A binder for this site on the Fe2+/Zn2+ uptake regulation protein from Actinomycetota has to negotiate a chemically mixed surface. Nonpolar side chains lie among charged ones and exposed loop backbone, and any polar group that the binder covers needs a partner to replace the water it loses.

Target sequence: MRMAIIHTVATTPSEMPTGWSGYALDVLRQVGLRNGGARRSVVEHLGAQQCCRSAQEIFDGIRAGGARVGIASVYRVLDQLVELRLAQRVDVGDGITRFEPAHADGHHHHLVCDDCGKVEPFSDAGLERALERVAGRLGYAIDAHEVVLHGACGTCR

The starting design is a minibinder of 67 residues in two helices: NPTLRRERIMRKYERLAEELSQLQEEYAALAAKAERDGDDDETREELAAFRGWMAQLRRQMAGLLQM

Predicted complex (target, then binder):
């Protein structure tokens, strides 16, 4: 069920009429979870953001948008999304658990601003090829890799 | 700008402290209910989830104090 659901959907959630948020809400409904205000708010916020965010950052963003939700409700929904493999946890080395949509084809890495804590996604085909070449030269079969770049964002530099 | 960075850190710390307090209140209420009525697997899982969420907030707050 878990991986088959992901594989039976379009190549990426953004190719669906409603995008990842609509897909996620549909899956939640199919497994019997009510799409109340908190659940909808978390899903819509998470699907609209370009960066992984902590539960607190998601909570702050929902409140800034005018919706009223409790922090426990935000954690609860995020745990549900991860259990259903609709979202994934991200750790960029600071011990803070962050969350982002799980995209079927979405392999990406993260940029961290050490001054303000902003985390942004990036991907680069050249980087992926370079990592493959390094692994080949060193005689490794690589099962996974993570790249995190640290620096200062445009606002903080 | 060190002043702006420090202000952002302090605001974040205060927000985390407020949310930790809220989680602690909700946890205490659920724990008291479980003590009165007995708990089941769902209640035990929820209590454990609260403990995990509070532990995450405490780690974030501790990290901010070292910045």
């Amino acid at each position: 069920m878990r991986m088959a659901i992901i594989h039976t959907v379009a190549t990426t959630p953004s190719e669906m009429p409603t995008g990842w948020s609509g897909y996620a809400l549909d899956v939640l409904r199919q497994v019997g979870l009510r799409n109340g205000g908190a659940r909808r708010s978390v899903v819509e916020h998470l699907g609209a953001q370009q960066c992984c965010r902590s539960a607190q950052e998601i909570f702050d963003g929902i409140r800034a948008g005018g919706a009223r939700v409790g922090i426990a409700s935000v954690y609860r929904v995020l745990d549900q999304l991860v259990e259903l493999r609709l979202a994934q946890r991200v750790d960029v080395g600071d011990g803070i658990t962050r969350f982002e949509p799980a995209h079927a084809d979405g392999h990406h890495h993260h940029l961290v601003c050490d001054d303000c804590g902003k985390v942004e996604p990036f991907s680069d085909a050249g980087l992926e090829r370079a990592l493959e070449r390094v692994a080949g030269r060193l005689g490794y079969a690589i099962d996974a890799h993570e790249v995190v770049l640290h620096g200062a964002c445009g606002t903080c530099r | 700008n060190p002043t702006l960075r420090r202000e952002r850190i302090m605001r974040k710390y205060e927000r985390l402290a407020e949310e930790l307090s809220q989680l602690q209140e909700e946890y205490a209420a659920l724990a008291a209910k479980a003590e009165r009525d007995g708990d089941d697997d769902e209640t035990r899982e929820e209590l454990a989830a609260f403990r995990g969420w509070m532990a995450q907030l405490r780690r974030q707050m501790a990290g901010l104090l070292q910045m």

All structures and binding effects described here are computed predictions, with no measurements behind them. Each trial is compared with the parent, the best design up to that point.

The first trial makes E46D in the binder's second helix, a substitution predicted to be neutral for affinity. Glu46 forms a salt bridge with target Arg76, and Asp46 keeps it despite being one methylene shorter. The flexible arginine can presumably make up the distance. The parent stays as it is.

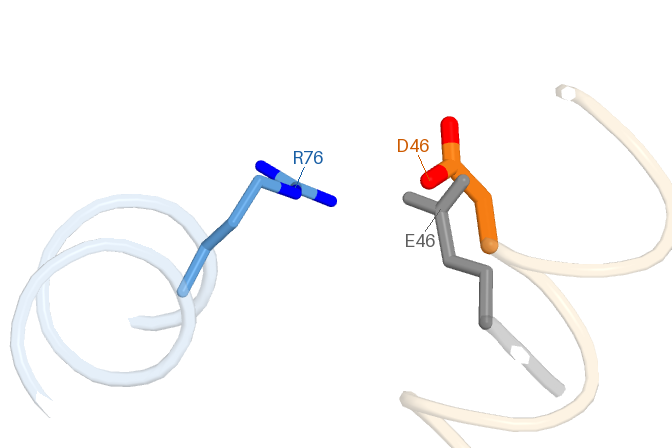
E46D beside target Arg76, with the old side chain in gray, the new one in orange and the target in blue. These views use one predicted model apiece and draw its polar contacts as dashes; the text counts only contacts that most of the models share.

For Q56Y, also in the second helix, the computed consequence is a large loss in complex formation, and it is set aside. Binder Gln56 only grazes target Tyr75, Gly95, Ile96 and Thr97. With tyrosine there, the binder cannot be placed reliably, so there are no new contacts to interpret. A rigid aromatic ring may be hard to accommodate where a flexible amide fits.

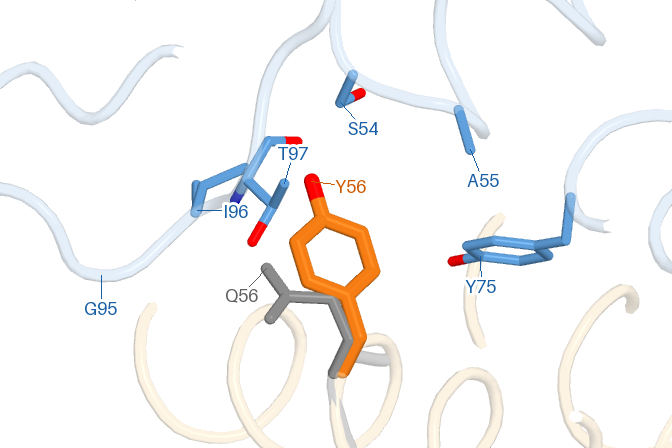
Q56Y laid onto the parent's pose, with target Ser54, Ala55, Tyr75, Gly95, Ile96 and Thr97.

With L23E, in the first helix, the modelled interaction loses much of the parent's strength. Leu23 rests against target Ile71 and Ala72, whereas the glutamate variant finds no convincing binding arrangement. The likely cost is twofold: nonpolar packing disappears, and a carboxylate has to shed water against side chains that offer it no hydrogen bond. Leucine stays.

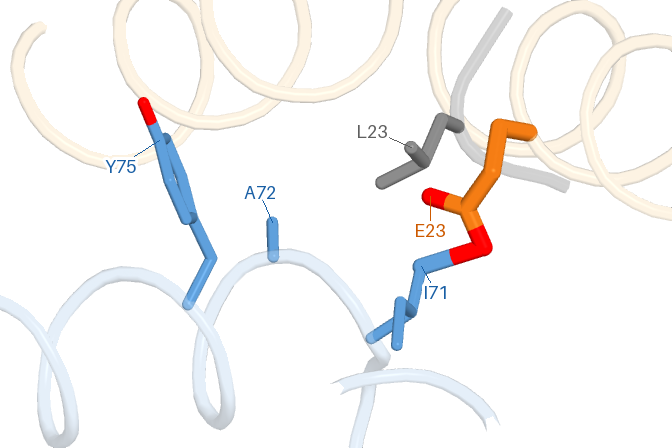
L23E with target Ile71, Ala72 and Tyr75.

Q56L is a predicted loss for binding, though a smaller one than Q56Y. The glutamine's light contacts around target Tyr75 and Ile96 again give way to a complex of uncertain geometry. Leucine is close to glutamine in size, so bulk alone is unlikely to explain both results. I infer that binder position 56 prefers a flexible polar group, and the parent retains it.

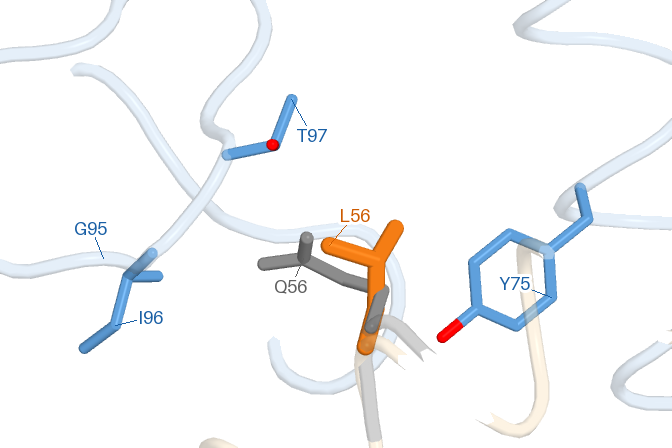
Q56L with target Tyr75, Gly95, Ile96 and Thr97.

The R15E variant is a keeper, predicted to bind better, and becomes the parent. On the first helix, Arg15 makes a salt bridge with target Asp60, while Glu15 puts a like charge near that same aspartate. This local exchange does not explain the gain. Elsewhere, however, binder Lys12 acquires a salt bridge with target Glu57, so removing the arginine may let this stretch of helix settle more favorably.

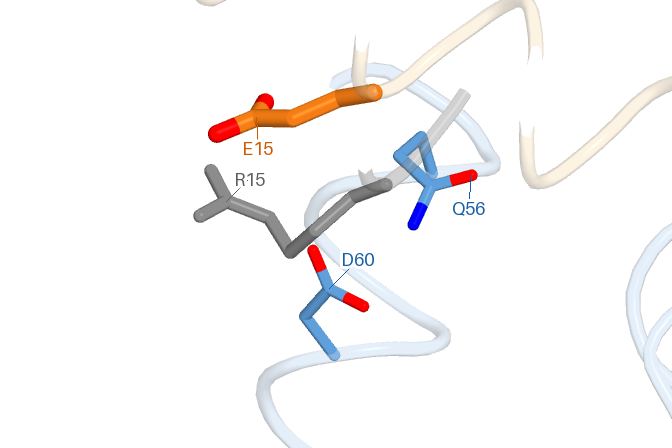
R15E with target Gln56 and Asp60.

The K12N substitution greatly enhances predicted affinity and is carried forward. Lys12, a turn away from position 15, hydrogen-bonds to target Ser54, pairs with Glu57 and lies against Ile96. Asn12 keeps the Ile96 contact and bonds instead to the backbone of target Asp94. Around it, binder Arg8 comes to rest on target Asp114, and binder Glu15 takes over the bond to Ser54 while packing against target Gln56.

The other end of the binder gives up some contacts: its Gln56 loses a hydrogen bond to target Thr97, Gln60 leaves target Ile96, and Met67 leaves target Asp94. A short neutral amide is well suited to bonding with exposed backbone, and it plausibly seats the first helix well enough to outweigh those losses.

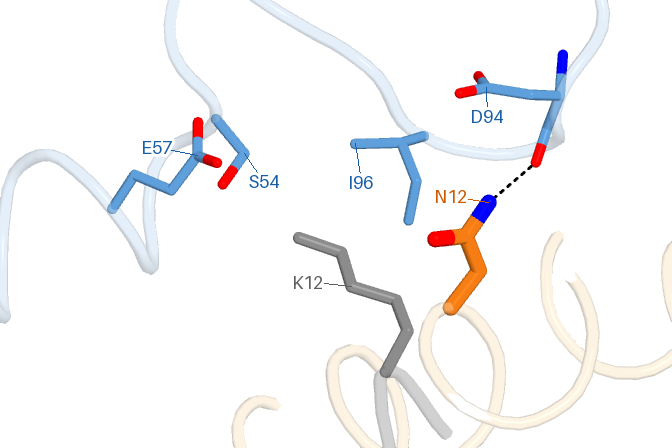
K12N with target Ser54, Glu57, Asp94 and Ile96.

E15N makes no appreciable difference to computed complex formation. Glu15 bonds to target Ser54 and packs against target Gln56, but by now also sits near the negative charge of Glu57. Asn15 merely brushes that glutamine. Binder Asn12 and Gln22 lose their hydrogen bonds to target Asp94 and Gln56, and binder Gln60 switches its backbone partner from Gly95 to Thr97. Relief of repulsion may offset the lost bonds, and the result suggests that R15E owes more to removing arginine than to adding an acid. Glu15 remains.

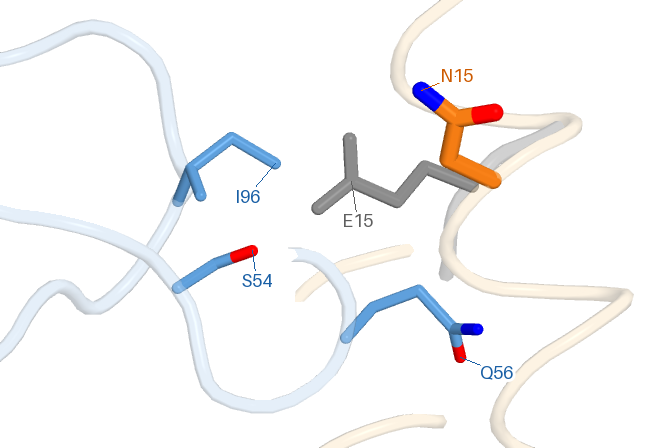
E15N with target Ser54, Gln56 and Ile96.

With E18T, the predicted interaction gains strength over the parent, and the substitution is kept. Both residues sit at the edge of the interface on the first helix, scarcely reaching target Gln56, and the only other change is that binder Glu19 stops packing against target Ile71. The contacts do not account for the improvement. One possibility is that it helps to shed a negative charge in the general neighborhood of target Glu57 and Asp60.

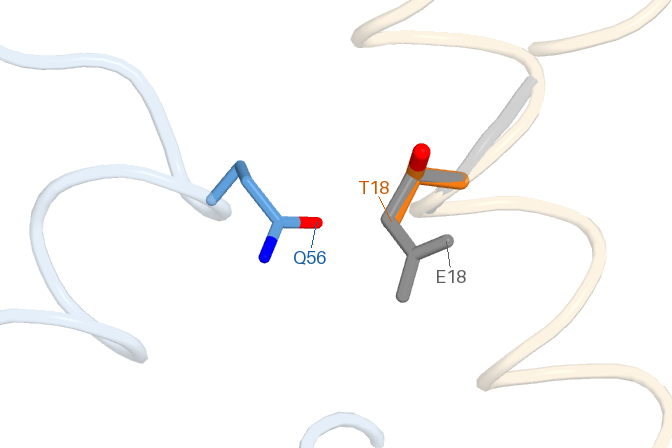
E18T with target Gln56.

L16N is predicted to be binding-neutral. Leu16, on the first helix, packs against target Ile96, whereas Asn16 hydrogen-bonds to the backbone of Gly95. Binder Glu15 now contacts Ile96, and binder Gln60 gains packing with target Gly95 and a bond to Thr97, while binder Arg8 loses its salt bridge to target Asp94. This looks like an even trade along a loop that offers both polar and nonpolar partners. The parent keeps leucine.

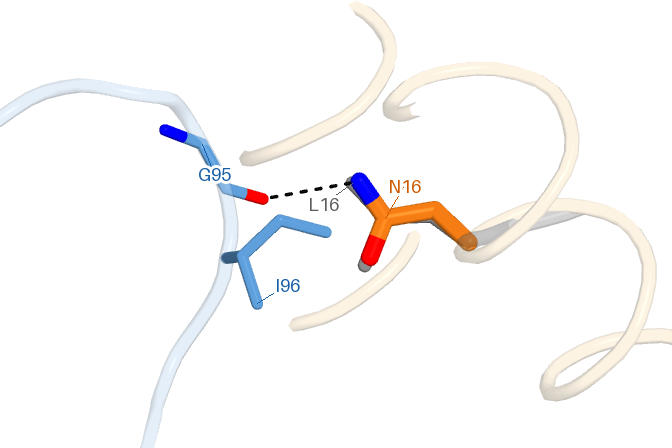
L16N with target Gly95 and Ile96.

The W53F variant is dropped, as it is expected to bind far worse. From the second helix, Trp53 spreads across target Ala72, Tyr75 and Arg76 and donates a hydrogen bond to Asp79. Phe53 still meets Tyr75 and Arg76, but its smaller ring misses Ala72 and has no NH to donate. Binder Leu23 also loses contact with target Tyr75, and binder Gln60 loses its bond to the Gly95 backbone. Binder Glu19 regains target Ile71 and binder Glu15 escapes target Glu57, evidently without compensating. The indole probably matters for both its breadth and its hydrogen bond, although this trial cannot separate the two.

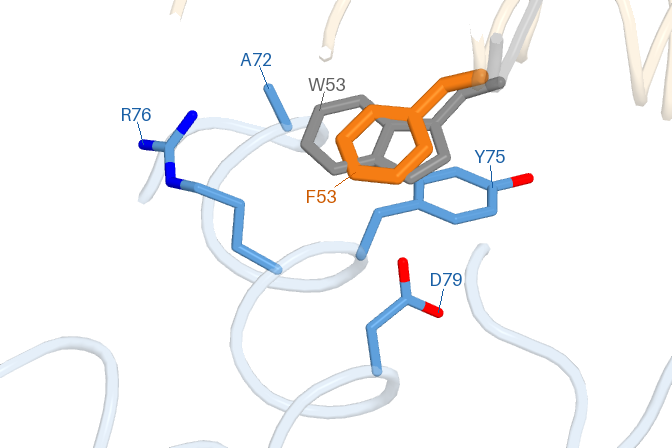
W53F with target Ala72, Tyr75, Arg76 and Asp79.

The T18R substitution is neutral with respect to predicted affinity, so threonine stays. Arginine, like threonine, makes only glancing contact with target Gln56. That two such different side chains perform alike, while glutamate does worse, supports the idea that the benefit at binder position 18 comes from removing the acid.

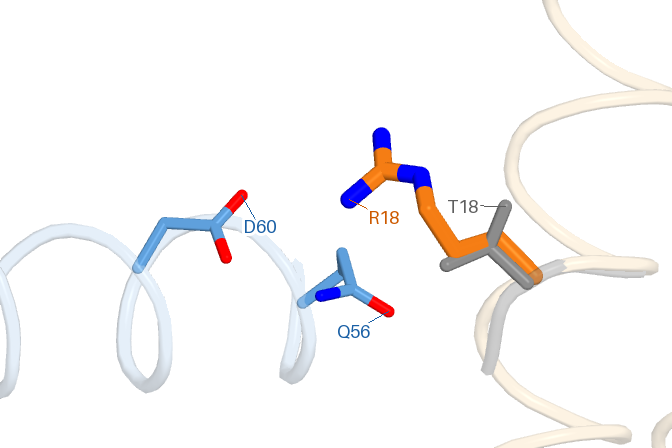
T18R with target Gln56 and Asp60.

R8H, near the start of the first helix, has little consequence for modelled complex formation. Arg8 forms salt bridges with target Asp94 and Asp114, bonds to the Asp114 backbone, and lies along Asp114, Cys116 and Gly117. His8 retains only the packing against Cys116 and Gly117, while binder Asn12 gains a hydrogen bond to target Asp94. Salt bridges often earn little once desolvation is paid for, which may be why so well connected a residue is replaceable. Arg8 is retained.

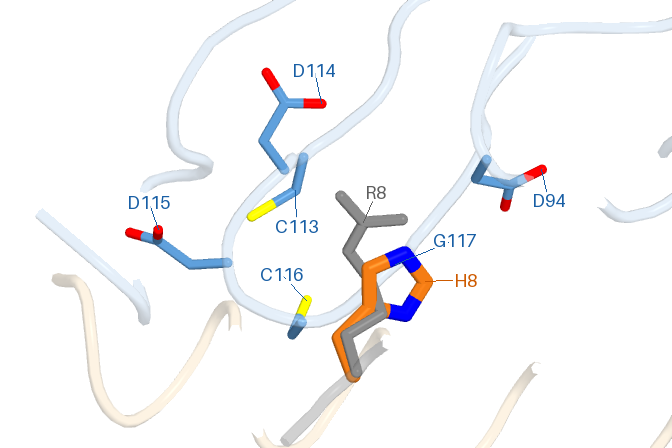
R8H with target Asp94 and the stretch from Cys113 to Gly117.

The interaction made by the E19S variant is computed to be stronger than the parent's, and this becomes the new parent. Glu19, midway along the first helix, packs against target Gln56 and Tyr75 and hydrogen-bonds to the tyrosine. Ser19 bonds to target Gln56 through both its hydroxyl and its backbone. Binder Gln60 gains a bond to target Thr97, while binder Gln22 loses its packing against target Phe59. The small side chain probably lets the target's glutamine approach the helix closely, and it avoids holding a charge in the interface.

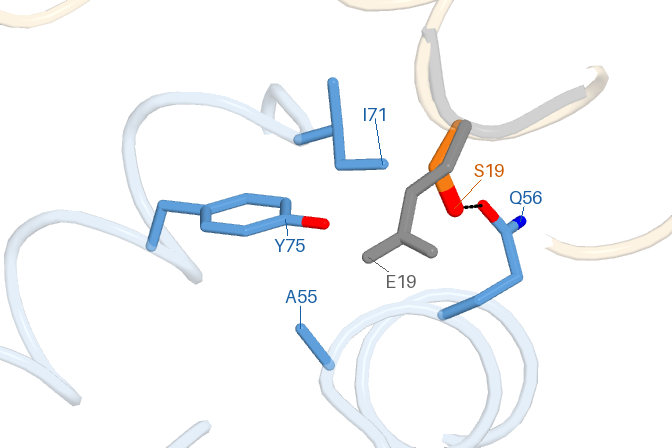
E19S with target Ala55, Gln56, Ile71 and Tyr75.

E46W is neutral for predicted binding and is not adopted. The salt bridge from Glu46 to target Arg76 is replaced by tryptophan packing against Arg76 and Ala72. Arginine can partner an aromatic ring as well as a carboxylate. Since glutamate, aspartate and tryptophan all fare alike, either these contacts are of similar worth or the position contributes little.

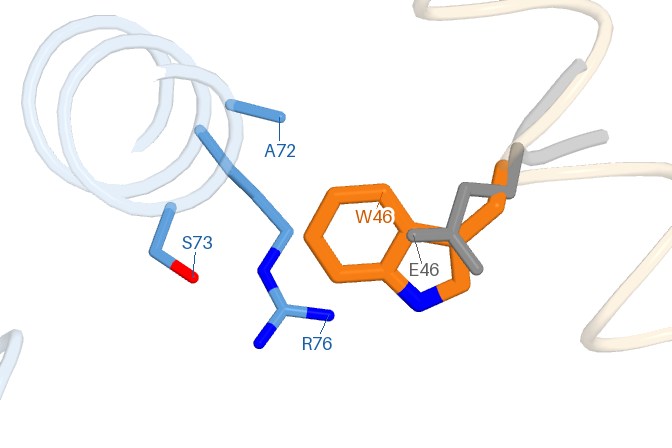
E46W with target Ala72, Ser73 and Arg76.

The M67I variant shows no predicted gain and no loss. Met67, the binder's C-terminal residue, just skims target Gly93, and Ile67 makes no persistent contact with the target. A chain end outside the helix is likely to be mobile, with little at stake. Methionine stays.

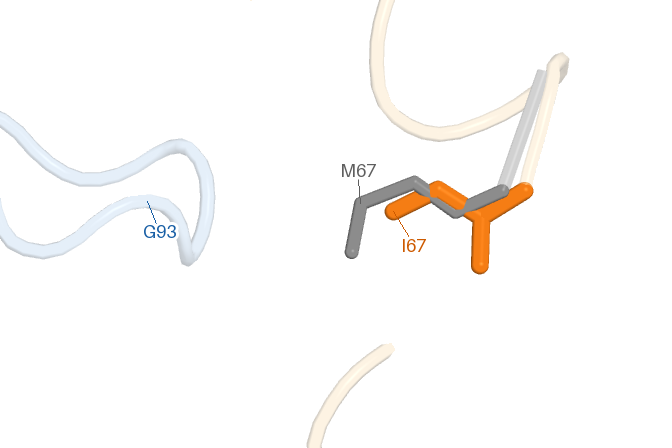
M67I with target Gly93.

The R11V substitution leaves predicted affinity about where it is, and the parent is unchanged. Arg11 reaches from the first helix to bond with the backbone of target Cys116, whereas Val11 has no lasting contact. Binder Arg8 shifts from target Asp114 to bond with the backbones of Asp115 and Cys116, and binder Asn1 loses its backbone bond to Asp115. The neighboring arginine appears to cover for the missing one.

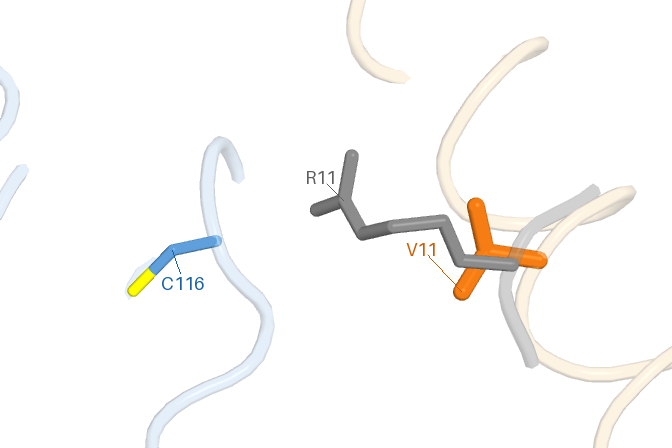
R11V with target Cys116.

The best design overall carries K12N, R15E, E18T and E19S, and is predicted to bind far better than the start, with a confidently modelled interface: NPTLRRERIMRNYEELATSLSQLQEEYAALAAKAERDGDDDETREELAAFRGWMAQLRRQMAGLLQM

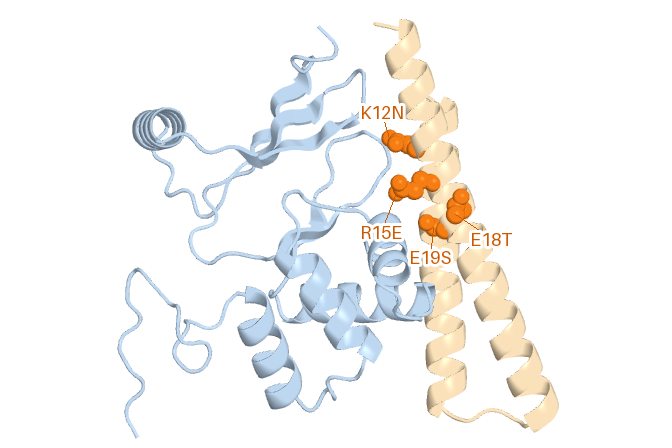
The whole final complex, with the target in pale blue, the binder in pale orange and the side chains that differ from the start as orange spheres.

The predictions favor a binder anchored on the target's helical patch of Ile71, Ala72 and Tyr75. That calls for a nonpolar side chain such as leucine at binder position 23 and tryptophan at 53, whose ring also bonds to target Asp79. Binder Glu26 and Phe50 contact the same patch, though neither is tested here. Along the first helix, short neutral hydrogen-bonding residues are favored: asparagine at 12 for the backbone of target Asp94, and serine at 19 for target Gln56. Glutamate or asparagine serves at 15, and threonine or arginine at 18, while binder positions 8, 11, 16, 46 and 67 each tolerate the replacements tried.

On the binder, the predictions argue against an acid at 18, 19 or 23, phenylalanine at 53, and leucine or tyrosine in place of glutamine at 56. They also disfavor lysine at 12 and arginine at 15, even though each can form a salt bridge. Against this target, fitted packing and short polar contacts appear to count for more than pairing every available charge.